Q: The target is an SCP domain-containing protein from Meloidogyne graminicola, or possibly one domain of it, and the binder is a nanobody.

Target: MNIKQIKYDKNVEMSAANWASKCTISHSGGKNGENLFMSSSQNLNKTAALIQACNSWWSECKAKGLQSSLILDRNEFNKGIGHCTQMAWATTTNIGCAVQRCSKSTWKTYLICQYSPPGNYLGQTIYKKGKTMFWM

Starting nanobody: QVQLQESGGGSVQAGGSLRLSCVASGSISNIVLTDWYRQAPGKQRELVAGITYNGDTGYGDFVKGRFTISRDNAKNTVYLQMDSLKPEDTAVYYCAALQYGYGGGFGRYWGHGTQVTVSS

How does this design sit?

A: All structures and binding effects here are computed, not measured. Residues are numbered sequentially, without an antibody scheme. CDR1 lies against target Phe77 and Asn78, while CDR2 meets Met38, Ser40, Glu60 and Trp107. CDR3 follows the target strand around Glu34 and reaches the Asn120 loop. This design is the initial template, the running best against which a variant is compared.

Q: What happens with Y53R in CDR2 and G104S in CDR3?

A: Predicted binding is greatly improved, and this becomes the template. Binder Tyr53 hydrogen-bonds to target Ser56 and Glu60; arginine instead forms a salt bridge with Glu60. Ser104 keeps glycine's backbone bond to target Glu34 and adds hydrogen bonds to Gln86 and Asn120. Either substitution, or both, could be responsible.

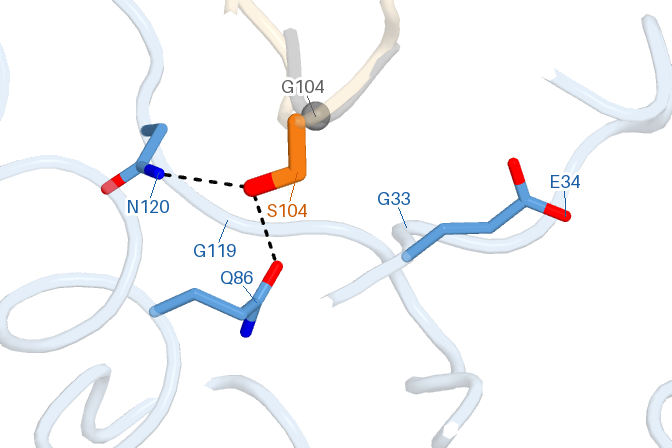
G104S near target Glu34, Gln86 and Asn120, with the old side chain gray, the new one orange and target residues blue. Here and below, any dashes link polar atoms that lie close in one sampled model; the description keeps to bonds found in a majority of the models.

Q: And G58A in CDR2?

A: It scores far below the template. Glycine only grazes target Thr106 and Trp107, and alanine packs against them, but binder Ser104 loses its bonds to target Glu34 and Gln86. The added methyl may shift the whole nanobody.

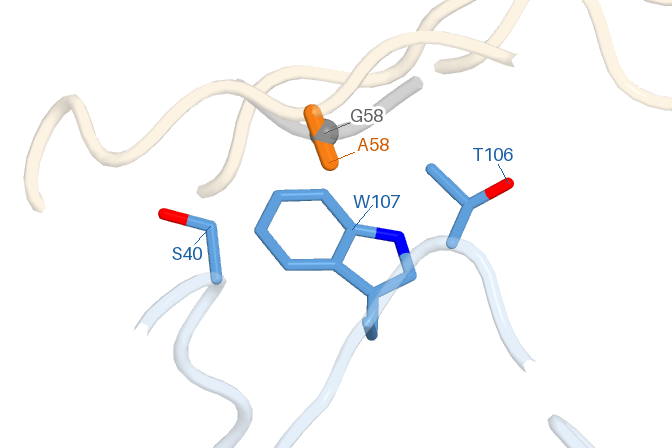
G58A beside target Ser40, Thr106 and Trp107.

Q: What about G50L in CDR2 with S104T?

A: The variant ranks far lower and has no reliable pose. In the template, binder Gly50 skims target Trp107, and Ser104 nestles against Gly33 and Gln86. Extra bulk could crowd either spot, but the two effects cannot be separated.

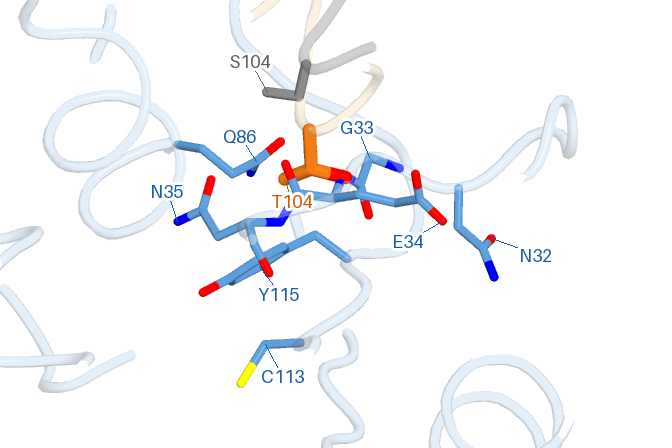
S104T laid onto the template's pose, near target Gly33, Glu34 and Gln86.

Q: How do G101A and Y102K fare in CDR3?

A: Predicted binding is sharply reduced, and the model cannot place the nanobody with confidence. Binder Gly101 lies near target Phe77, and Tyr102 covers Phe77 and Leu122. Lysine may suit that hydrophobic patch poorly, or the loop may need glycine's flexibility.

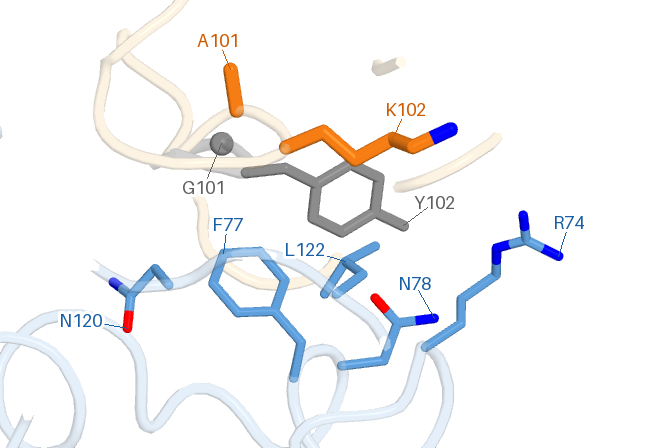
G101A and Y102K near target Phe77, Asn120 and Leu122.

Q: What do D56E in CDR2 and Y102P do?

A: The modelled interaction gets stronger, and both enter the template. The longer Glu56 retains aspartate's contacts with target Ser40 and Trp107 and also hydrogen-bonds to Ser39. Pro102 packs against target Phe77 and Leu122 as tyrosine does, and may stiffen the loop. Neither substitution is isolated.

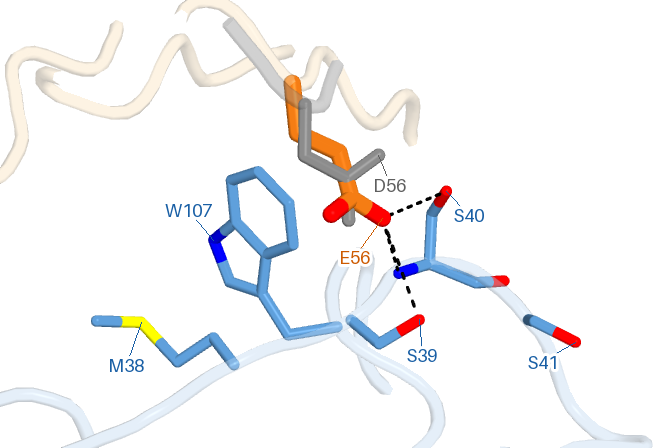
D56E beside target Ser39, Ser40 and Trp107.

Q: And Y59F in CDR2 with G103D in CDR3?

A: Together they are predicted to weaken binding considerably. Either ring at 59 only brushes target Thr106. Asp103 keeps the backbone bond to target Asn120 and reaches Tyr121 and Leu122, but binder Ser104 loses its bonds to Glu34 and Asn120. That disturbance may outweigh the new contacts.

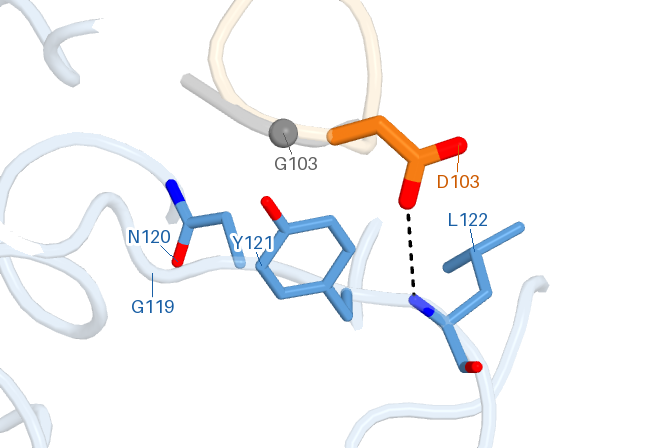
G103D beside target Asn120, Tyr121 and Leu122.

Q: What about G103P?

A: Predicted binding is essentially unchanged, so the template keeps glycine. Proline trades the backbone bond to target Asn120 for packing on Tyr121, while binder Ser104 gains a backbone bond to Gly119. Glycine is apparently not essential here.

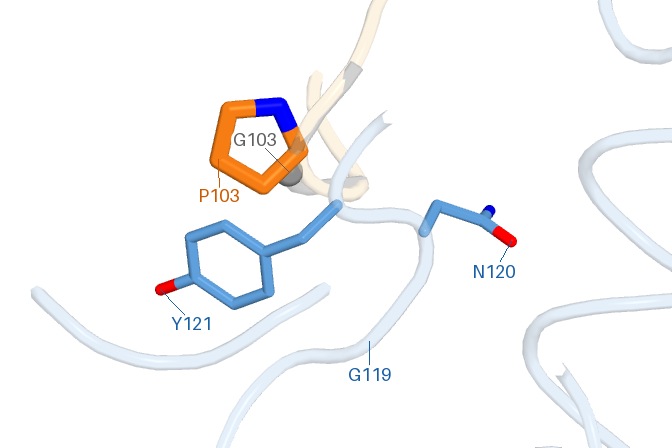
G103P beside target Gly119, Asn120 and Tyr121.

Q: How does E56Y compare?

A: It ranks about level and is not kept. Tyrosine gives up glutamate's hydrogen bonds to target Ser39 and Ser40 and hardly meets Trp107, suggesting those bonds add little overall.

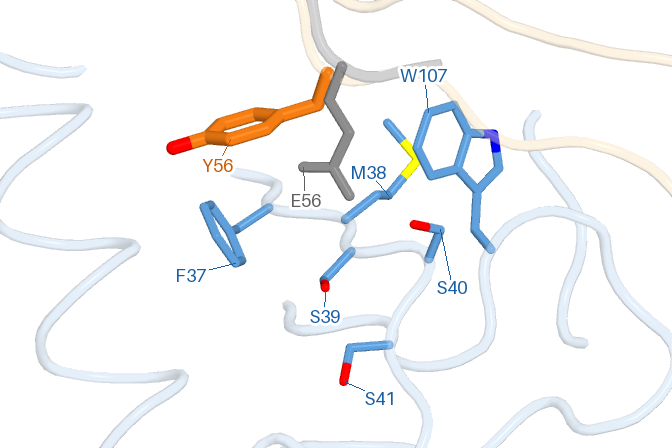
E56Y near target Ser39, Ser40 and Trp107.

Q: What does F106Y do in CDR3?

A: It scores above the template and replaces it. Phenylalanine packs on target Glu34 and Leu36. Tyrosine extends that packing to His27 and Asn35, and hydrogen-bonds to His83 and the Leu36 backbone. The site seems to favor a ring with a polar tip.

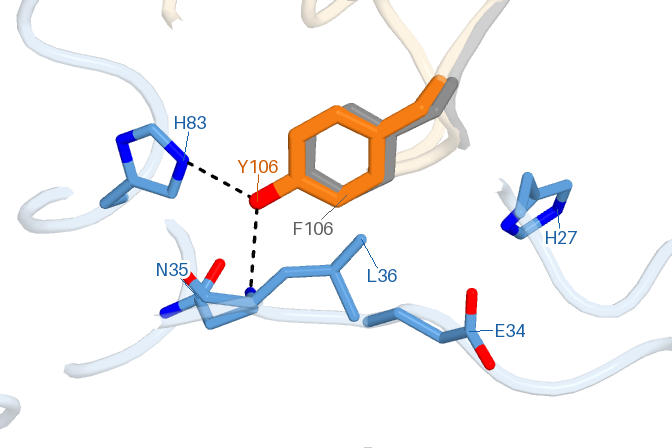
F106Y among target His27, Glu34, Asn35, Leu36 and His83.

Q: And S29N in CDR1?

A: The modelled interaction stays much the same, and serine remains. Both residues hydrogen-bond to the backbone of target Asn78, and losing serine's packing there seems to cost little.

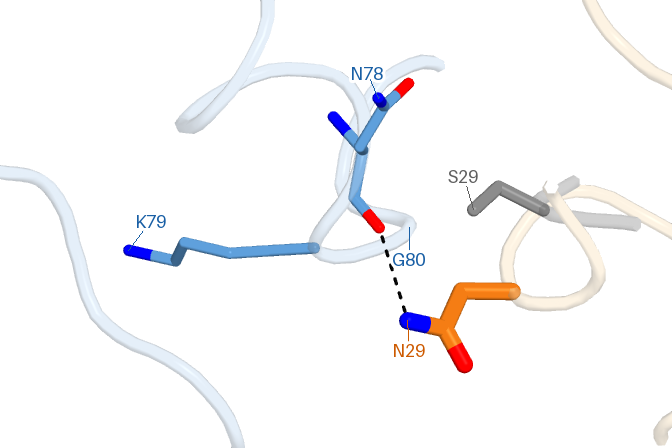
S29N near target Asn78, Lys79 and Gly80.

Q: What about R53K?

A: It scores about the same, so arginine stays. Lysine packs less against target Glu60 but preserves the salt bridge, suggesting that either positive side chain serves.

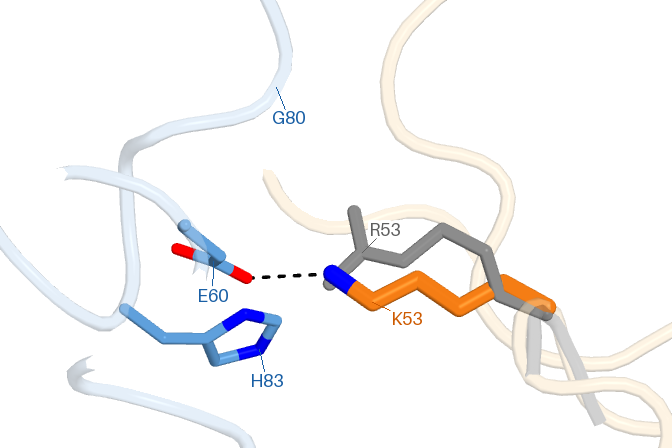
R53K near target Glu60 and His83.

Q: How does E56L fare?

A: Predicted binding hardly moves, and glutamate stays. Leucine loses the hydrogen bonds to target Ser39 and Ser40 and only grazes Met38 and Trp107. As with tyrosine, the position looks tolerant.

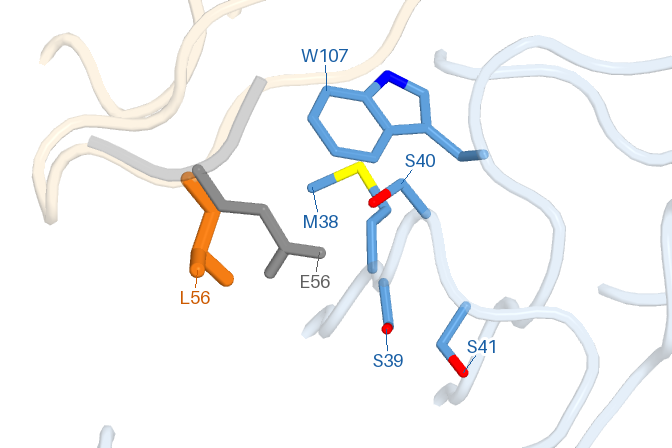
E56L near target Met38, Ser39, Ser40 and Trp107.

Q: What happens with G105R in CDR3?

A: It is predicted to strengthen binding and joins the template. Glycine scarcely reaches target His27, whereas arginine packs against it and hydrogen-bonds to the Gly30 backbone. Binder Tyr106 also gains a backbone bond to His27. The long side chain probably helps fasten CDR3 to this target loop.

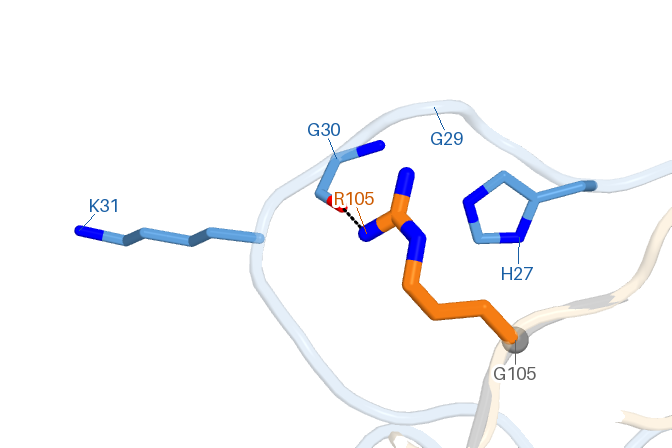
G105R beside target His27, Gly29, Gly30 and Lys31.

Q: And T57K in CDR2 with R105K?

A: The pair ranks about level, and neither is kept. Lys105 reproduces arginine's contacts with target His27 and Gly30, while Lys57 loses threonine's backbone bond to Ser40. Both may be tolerated, though opposing effects could cancel.

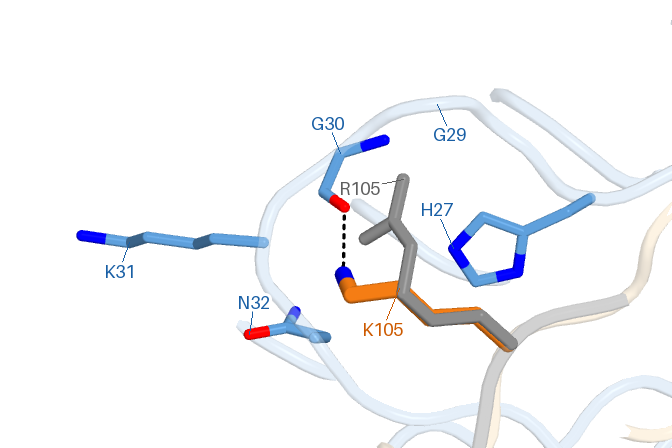
R105K beside target His27, Gly30 and Lys31.

Q: What does T52M do in CDR2?

A: Predicted binding is about unchanged, so threonine stays. Both residues pack on target Met38 and Trp107, and with methionine, binder Asn54 loses its bond to target Ser56. The larger side chain brings no evident advantage.

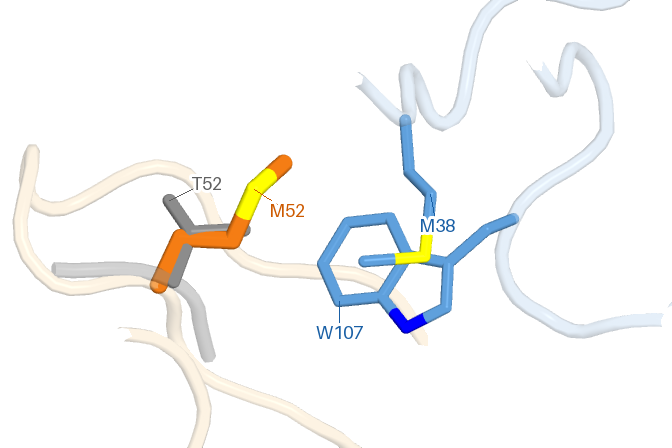
T52M against target Met38 and Trp107.

Q: Which design is best overall?

A: The one carrying Y53R, D56E, Y102P, G104S, G105R and F106Y. It ranks far higher than the start, and its interface is modelled with confidence.

Best design: QVQLQESGGGSVQAGGSLRLSCVASGSISNIVLTDWYRQAPGKQRELVAGITRNGETGYGDFVKGRFTISRDNAKNTVYLQMDSLKPEDTAVYYCAALQYGPGSRYGRYWGHGTQVTVSS

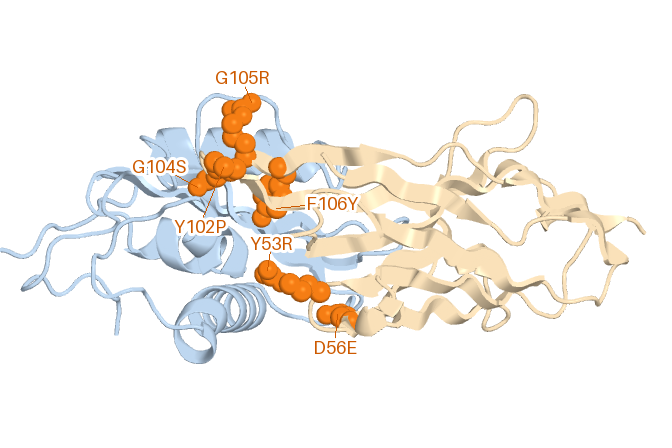
The whole final complex, with the target pale blue, the binder pale orange and side chains that differ from the start as orange spheres.

Q: What does this target want from a binder?

A: The predictions favor a closely fitted CDR3. Binder Tyr100 bonds to target Glu34 and Asn35, Pro102 covers hydrophobic Phe77 and Leu122, and small, polar Ser104 bonds to Glu34, Gln86 and Asn120. The clearest individual gains come from a long, basic side chain at 105, against target His27, and tyrosine at 106, reaching Leu36 and His83.

In CDR2, arginine or lysine at 53 complements target Glu60, and threonine or methionine at 52 covers Met38 and Trp107. Binder position 56 accepts varied chemistry.

The predictions argue for keeping glycine at 58 and avoiding the pairs G50L with S104T, G101A with Y102K, and Y59F with G103D, although the blame within each is unresolved. New contacts appear to be a poor trade when they pull binder Ser104 away from target Glu34.